The starting design is a nanobody directed at the glycine cleavage system H protein of an Agaricomycetes fungus.

Target sequence: MAARLIPRVFSAGLAPRASFQFAHATARSQFLSMRAIATKKYTPEHEWVLYDDATKIGTISITDYAQKALGDVVFVELPAIGTELAQGDNIGAVESVKAASDIYAPISGKIIEVNKGLDDKPGLLNADPEGEGWLCKIEASKPEEIDSLLDEAAYKQLCEEGHQE

Starting nanobody: QVQLQESGGGLVQAGGSLRLSCAVSGSISIINRMDWYRQAPGKQRELVASLFLTGVTNYADSVKGRFTITRDNAKNTVYLQMNSLKPEDTAVYYCHARVILSSEIFRAGDYWGQGTQVTVSS

Structure prediction before any mutation:
């Protein structure tokens, strides 16, 4: 007569500990889904490219490491829309109060969009270098070139080695 | 400065093999990529093989399966092993490197060797 009156006595074991396992599995699934849509790669010249393999469009800018080393950015030279580039070609420049950096194409392709907001607000490169501080978008002509670029772990290791005094 | 020195060229019979070397010297922080180019008489210089910092390699279609690019990081030397050579492989072979100098986080330099002649006789 009492079997129906005891809701699952171990709901506590299900709620806190099972939730921990379900949250872990959910987070892992979300992580895998993000990787399937876009790939973030880096160059030794301190550019990043966020490459969408469905559209073959890469978004390009400088890394957070580079903007910190440059200091306050005062000018950005953007490429012209329609420019055809080979991997490693110069696409523009970033100038700060203390330094200038050439920007090189991480992958081959055609420039299809530029961030005109940097003409008025070059400081976006300092404030949000890997977001609103994007420089340009390239339509990849050789998508396999993405594999030649550094992943995040390799890039961070390169930055740590270059930090020697 | 950065200097590239090719060696290992010469005359070889068709079907033979050669191994080219390119030694890199100078004050460098990192070698981003190393390439072999070639230029036959009356032709444009063409990319033959690339080796990236990541270890990824690329080859021209005309040499795939016959040529292998490798690197000895301890010696800052890249090699081009050329097997099953054909008369069409006759050219001057140039080593190219893109490097970052130790004091410059924002500049890449492109450096070329003087070239080494490869002649494949039939």
């Amino acid at each position: 007569m009492a079997a129906r009156l005891i809701p699952r006595v171990f709901s506590a074991g299900l709620a806190p500990r099972a939730s921990f396992q379900f949250a872990h599995a959910t987070a892992r699934s979300q992580f895998l889904s993000m990787r399937a849509i876009a790939t973030k790669k880096y160059t030794p010249e301190h550019e990043w490219v966020l490459y969408d393999d469905a559209t073959k469009i890469g978004t390009i800018s400088i890394t957070d490491y580079a903007q910190k080393a440059l200091g306050d950015v005062v000018f950005v030279e953007l490429p012209a829309i329609g420019t055809e580039l080979a991997q490693g070609d110069n696409i523009g420049a970033v100038e700060s109060v203390k330094a200038a950096s050439d920007i090189y194409a991480p992958i081959s392709g055609k420039i299809i969009e530029v961030n005109k907001g940097l003409d008025d607000k070059p400081g976006l490169l300092n404030a949000d270098p890997e977001g609103e501080g994007w420089l340009c978008k390239i339509e990849a002509s050789k998508p396999e070139e993405i594999d030649s670029l550094l992943d995040e772990a390799a890039y961070k290791q390169l930055c740590e080695e270059g930090h020697q005094e | 400065q950065v200097q590239l020195q090719e060696s290992g060229g010469g005359l070889v019979q068709a079907g033979g093999s050669l191994r080219l070397s390119c030694a890199v010297s100078g004050s460098i922080s990192i070698i981003n990529r190393m390439d072999w180019y070639r230029q036959a008489p009356g032709k444009q210089r063409e990319l033959v093989a690339s080796l990236f910092l990541t270890g990824v390699t690329n080859y021209a279609d005309s040499v795939k399966g016959r040529f292998t690019i490798t690197r000895d990081n301890a010696k800052n030397t890249v090699y081009l092993q050329m097997n099953s050579l054909k008369p069409e492989d006759t050219a001057v072979y140039y080593c190219h490197a893109r490097v970052i100098l130790s004091s410059e986080i924002f500049r890449a330099g492109d450096y070329w060797g003087q070239g080494t002649q490869v002649t494949v006789s039939s």

Residues are numbered sequentially along each chain, without an antibody numbering scheme. The binder uses all three CDR loops. In CDR1, Ile30 touches target Leu158 and Asn32 hydrogen-bonds to target Glu45. In CDR2, Phe52, Leu53, Thr54 and Val56 cover target Gln87 and Ser148 to Leu150. In CDR3, Arg98 reaches the target's Gly88 backbone, Ile100 and Ala108 flank its Glu45, and Phe106 rests against its Ala69, Leu70 and Ser101.

Every structure and binding outcome here is a computed prediction, with no experiment behind it. Each round mutates the incumbent, the best design so far, and is judged against it.

## Round 1: T54N/G109Q

Q: Is predicted binding stronger or weaker with T54N/G109Q?

A: Stronger, and this becomes the incumbent. Binder Thr54 hydrogen-bonds to the target backbone at Ser148, whereas the amide of Asn54 reaches it at Asp147, Ser148 and Leu149. Binder position 109 has no lasting contact before or after. The wider bonding is the likelier cause, though neither mutation is tested alone.

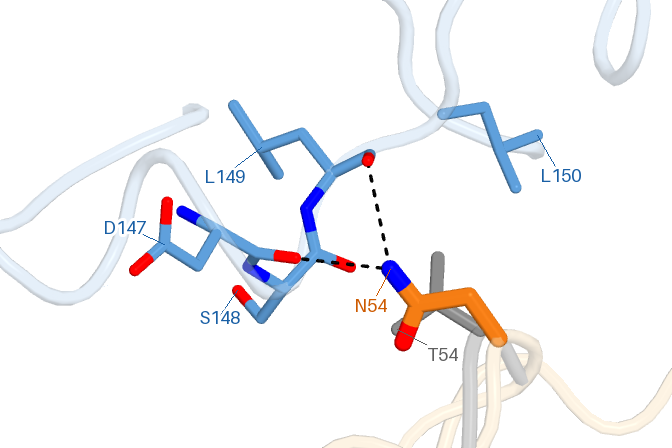
T54N beside target Asp147 to Leu150, with the old side chain gray, the new one orange and target residues blue. In every panel, a dashed line is a polar contact in that particular model; some don't hold up in repeat predictions, and the text doesn't count them.

## Round 2: N54H/F106S

Q: Does N54H/F106S make the modelled binder less effective?

A: Yes, much less, and no reliable pose emerges. Histidine replaces the binder amide that bonds to the target backbone, while serine removes the ring lying against target Ala69 and Leu70. Either loss could be responsible.

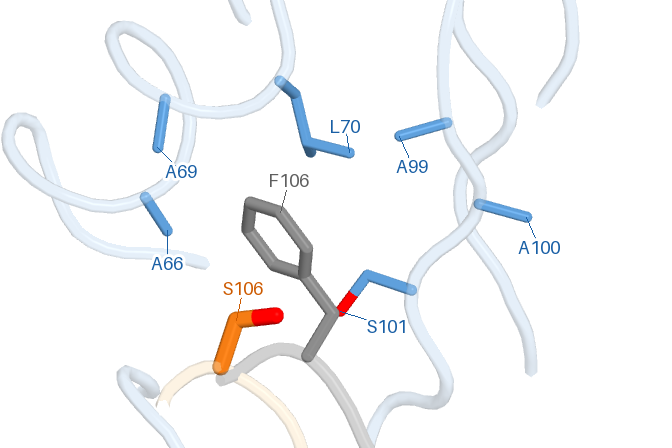
F106S, laid onto the earlier pose, near target Ala66, Ala69, Leu70 and Ser101.

## Round 3: V56A/R98K

Q: Might the V56A/R98K variant be expected to bind more poorly?

A: Yes, far more poorly. Binder Ala56 still touches target Ser148, but Lys98 only grazes the target and loses arginine's hydrogen bond to the Gly88 backbone. The shorter lysine, lacking a guanidinium group, is the more plausible culprit.

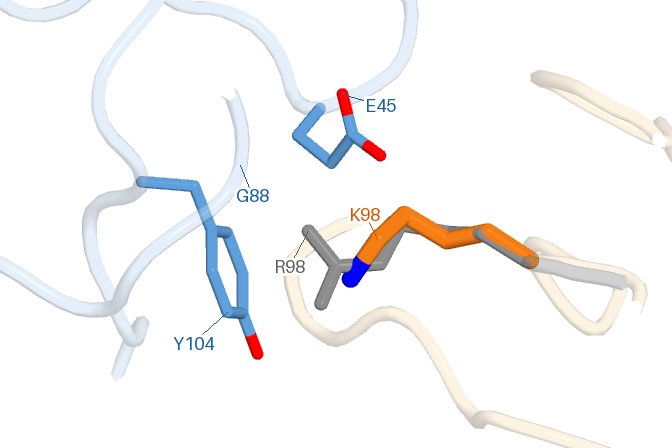
R98K with target Glu45, Gly88 and Tyr104.

## Round 4: R107N

Q: Is R107N worth synthesizing for tighter binding?

A: Probably not; predicted binding looks unchanged, so the incumbent stays. Binder Arg107 only brushes the target, while Asn107 hydrogen-bonds to the target's Asp102 backbone. However, binder Phe106 loses its backbone hydrogen bonds to target Ser101 and Asp102, which may cancel the gain.

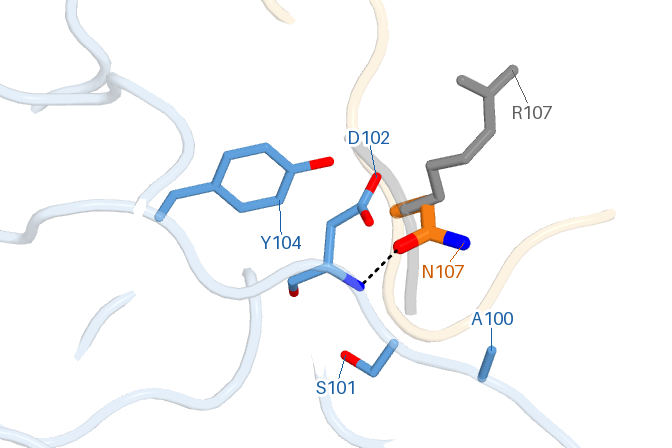
R107N with target Ser101, Asp102 and Tyr104.

## Round 5: F52T/F106V

Q: Does F52T/F106V strengthen or weaken predicted binding?

A: It weakens it greatly. Binder Thr52 leaves target Gln87 and scarcely reaches Ser148. Binder Val106 keeps target Ala69 and Leu70 but loses Ala99, Ser101 and Asp102. Two aromatic rings disappear together, so the blame cannot be divided.

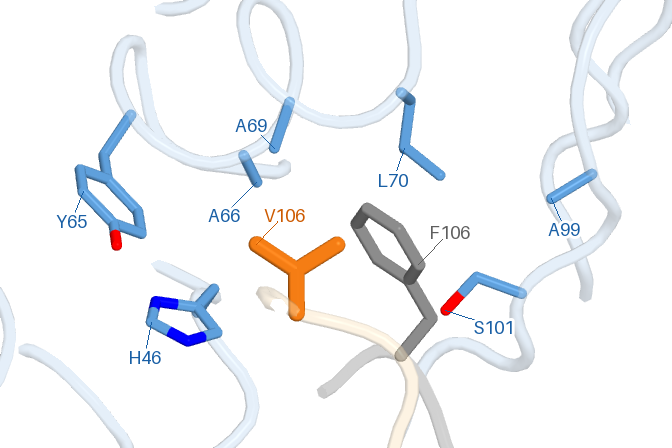
F106V among target His46, Tyr65, Ala66, Ala69 and Leu70.

## Round 6: V56D/I100K

Q: Is the binder predicted to be less effective with V56D/I100K?

A: Yes, far less, and its placement becomes uncertain. Binder Val56 and Ile100 lie against target Ser148 and Glu45 respectively, and both become charged. Burying charge is costly, and target Asp147 might repel the new aspartate, but these are only inferences.

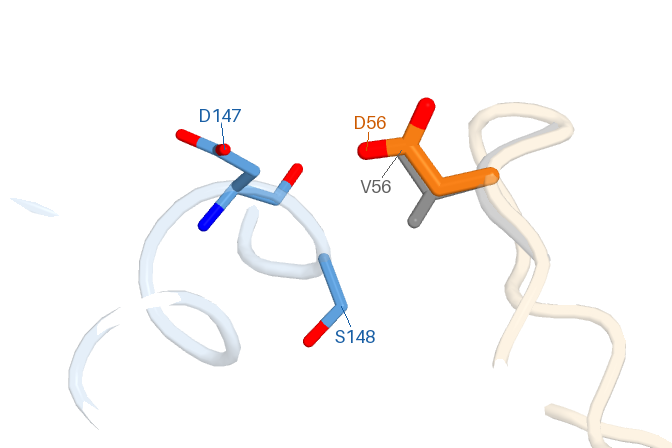
V56D, laid onto the earlier pose, beside target Asp147 and Ser148.

## Round 7: N32V

Q: Should we expect poorer binding from N32V?

A: No, it should bind better, and it becomes the incumbent. Binder Val32 gives up asparagine's hydrogen bond to target Glu45 and instead nestles against Pro44 and Glu45. Binder Arg98 now forms a salt bridge with that glutamate. Valine may suit the nonpolar proline while freeing the carboxylate for a charged partner.

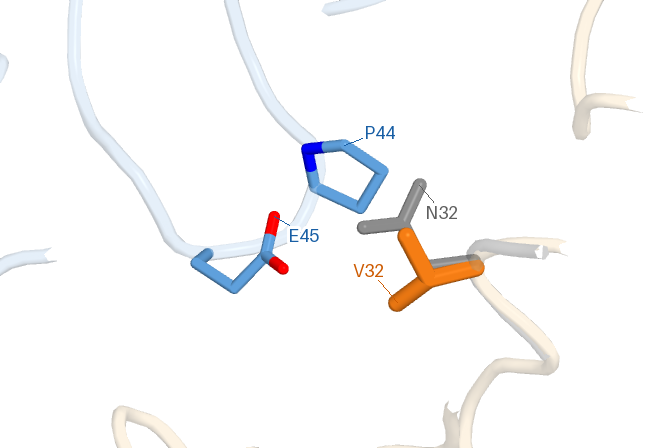
N32V against target Pro44 and Glu45.

## Round 8: A108P

Q: Is A108P worth making if tighter binding is the goal?

A: No, it is predicted to bind worse. The backbone of binder Ala108 hydrogen-bonds to target Tyr104. Proline, which has no backbone NH, loses that bond despite touching target Glu45 and Tyr104. Binder Ile100 also slips off Glu45.

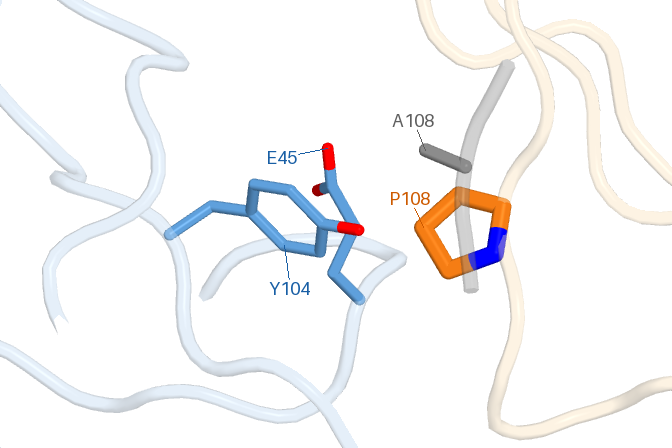
A108P with target Glu45 and Tyr104.

## Round 9: F106L

Q: Which word fits the predicted binding of F106L, stronger or weaker?

A: Weaker. Binder Leu106 keeps the ring's target partners, Ala66, Ala69, Leu70 and Ser101, and adds His46, so its own contacts do not explain the drop. A flat ring may fill the site better. Nearby, binder Ile100 leaves target Glu45.

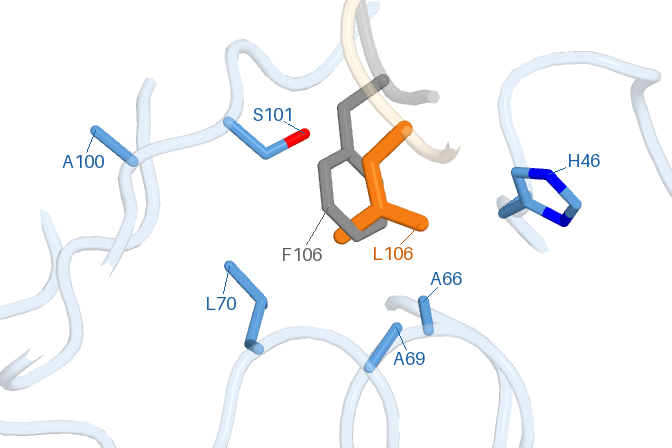
F106L among target His46, Ala66, Ala69, Leu70 and Ser101.

## Round 10: V32N/R107S

Q: Does V32N/R107S reduce the binder's predicted effectiveness?

A: Yes. Binder Asn32 reclaims its hydrogen bond to target Glu45, and the salt bridge from binder Arg98 disappears, mirroring round 7. Binder Arg107, by now salt-bridged to target Asp102, gives way to a serine that only hydrogen-bonds there. Both losses may contribute.

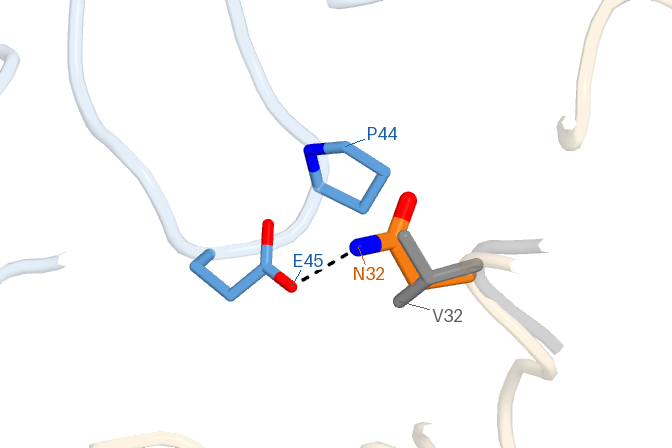
V32N beside target Pro44 and Glu45.

## Round 11: R107N/A108S

Q: Might R107N/A108S be expected to bind more poorly?

A: No, it should bind better, and both mutations enter the incumbent. Binder Asn107 trades the salt bridge with target Asp102 for a hydrogen bond to its backbone. Binder Ser108 keeps the backbone bond to target Tyr104 and adds a hydrogen bond to Glu45. R107N alone was neutral in an earlier design, which hints that serine matters, but A108S is never isolated.

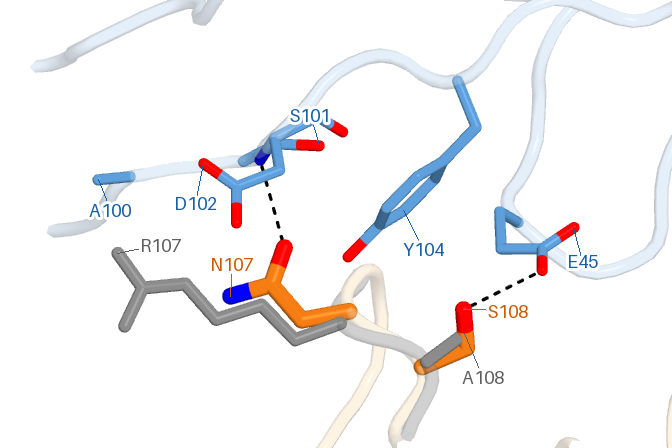
R107N/A108S with target Glu45, Asp102 and Tyr104.

## Round 12: F106Q

Q: Does F106Q merit synthesis as a tighter binder?

A: No, the prediction is worse. Binder Gln106 hydrogen-bonds to target Ser101 and the Ala66 backbone but loses Ala69. New polar bonds apparently cannot replace an aromatic ring in this largely nonpolar site.

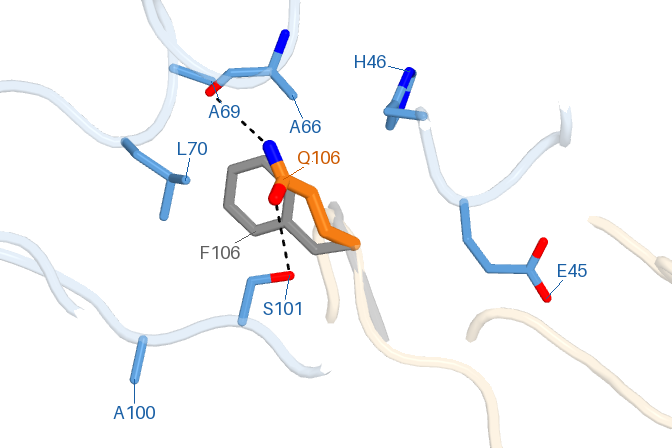
F106Q among target His46, Ala66, Ala69, Leu70 and Ser101.

## Round 13: R98L

Q: Is modelled binding stronger or weaker after R98L?

A: Weaker. Binder Leu98 can make neither the salt bridge to target Glu45 nor the hydrogen bond to Gly88. The pose shifts, leucine meets target Arg4 instead, and binder Ser108 loses its bond to target Tyr104. Arginine seems to help position the binder.

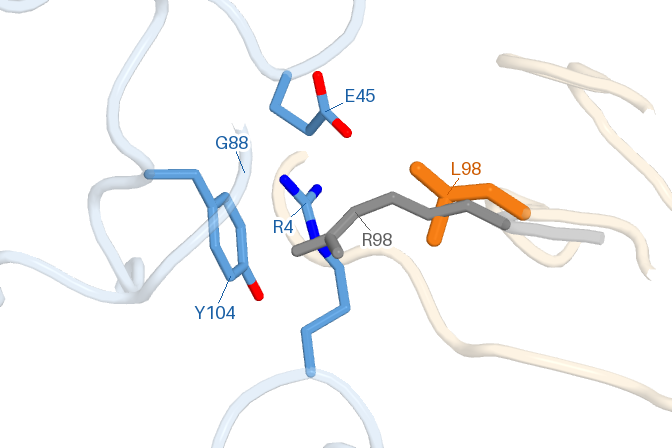
R98L with target Arg4, Glu45, Gly88 and Tyr104.

## Round 14: R98H

Q: Does R98H leave the binder less effective in the model?

A: Yes, by a wide margin. Binder His98 hydrogen-bonds to target Glu45 but loses the salt bridge and Gly88. Shorter and mostly neutral, it presumably cannot span both partners. The contacts do not explain why its drop exceeds leucine's.

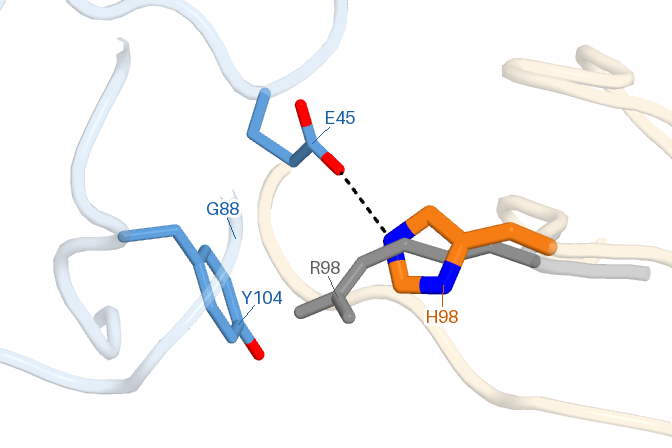
R98H with target Glu45, Gly88 and Tyr104.

## Round 15: V32A/F106M

Q: Would poorer binding be expected from V32A/F106M?

A: Yes, it is expected to be poorer. Binder Ala32 keeps target Pro44 but no longer reaches Glu45. Binder Met106 gains target His46 and Ile62 while losing Ala69, and neighboring Asn107 lets go of target Asp102. Either the smaller alanine or the flexible methionine could loosen the fit.

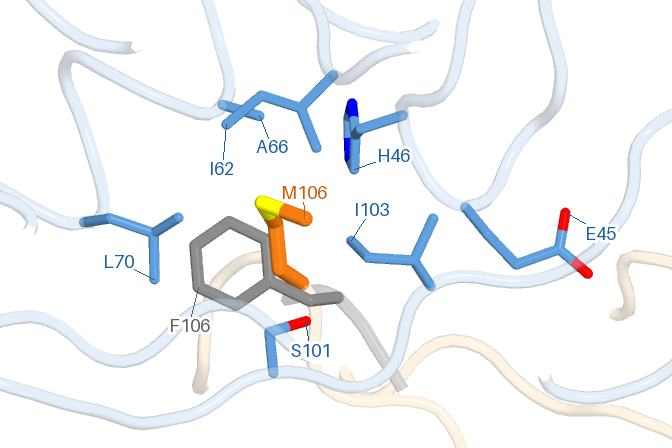
F106M among target His46, Ile62, Ala66, Leu70 and Ser101.

## Round 16: F106L/S108F

Q: Is F106L/S108F worth synthesizing to tighten binding?

A: No, it is predicted to bind far worse, with no trustworthy pose. F106L already hurt on its own. Binder Phe108 also removes the hydroxyl that bonds to target Glu45, and its bulk may crowd that residue and Tyr104.

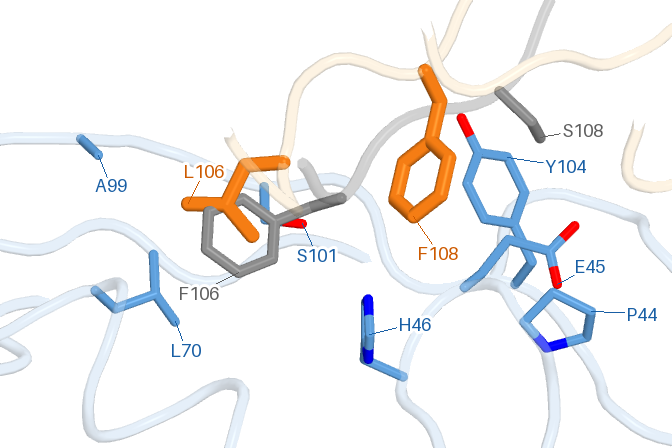
F106L/S108F with target Glu45, Leu70, Ser101 and Tyr104.

## Round 17: V32S/N107R

Q: Stronger or weaker: what is predicted for V32S/N107R?

A: Weaker. Binder Ser32 hydrogen-bonds to target Glu45, while binder Ser108 loses its hold on that glutamate, suggesting competition. Binder Arg107 finds no stable partner, so asparagine's bond to target Asp102 goes too. The two effects cannot be separated.

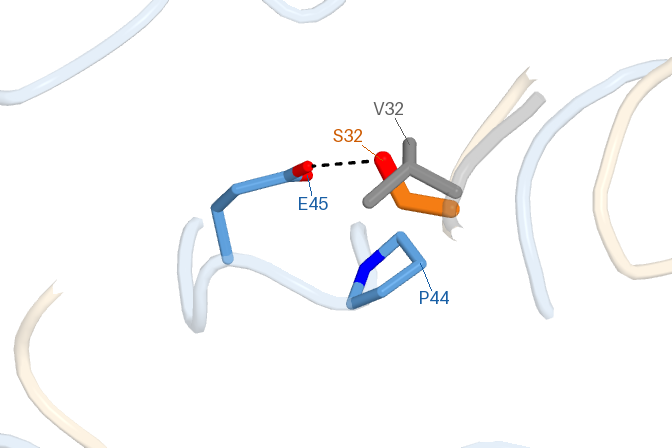
V32S beside target Pro44 and Glu45.

## Round 18: F52G

Q: Is F52G predicted to make the binder less effective?

A: Yes, much less. Glycine removes the binder ring that covers target Gln87 and Ser148, and binder Val32 also loses target Glu45. As the only mutation here, it suggests that the ring supports both its own patch and the neighboring loop.

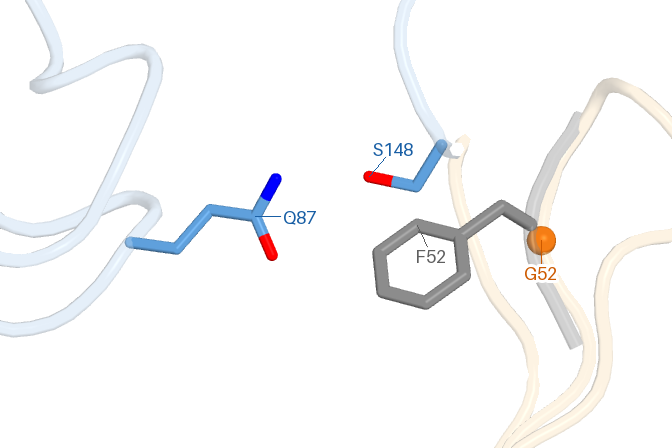
F52G with target Gln87 and Ser148.

## What this target wants

The best design comes from round 11. It carries N32V/T54N/R107N/A108S/G109Q, has a confidently modelled interface and is predicted to bind far better than the start.

Final nanobody: QVQLQESGGGLVQAGGSLRLSCAVSGSISIIVRMDWYRQAPGKQRELVASLFLNGVTNYADSVKGRFTITRDNAKNTVYLQMNSLKPEDTAVYYCHARVILSSEIFNSQDYWGQGTQVTVSS

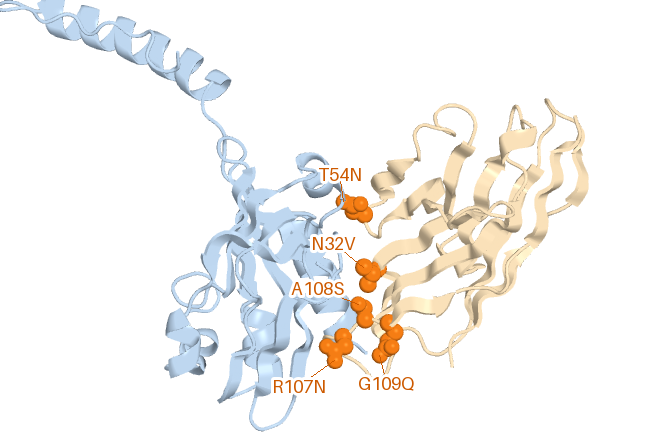
The final complex, with the target pale blue, the binder pale orange and side chains that differ from the start as orange spheres.

The predictions favor three binder anchors: aromatic Phe52 over target Gln87 and Ser148, aromatic Phe106 against target Ala66, Ala69 and Leu70, and long, positive Arg98 spanning target Glu45 and Gly88. Around that glutamate they favor nonpolar Val32 and Ile100 and a small hydroxyl at binder position 108. Asparagines at binder positions 54 and 107 suit the target's exposed backbone, although the evidence for those and for Ser108 comes from paired mutations.

They argue against replacing any anchor, placing a polar competitor for target Glu45 at binder position 32, or using proline at 108. Less certainly, they disfavor a bulky ring at 108 and charges at 56 and 100. An added hydrogen bond does not guarantee better predicted binding when it costs nonpolar packing or displaces a better partner.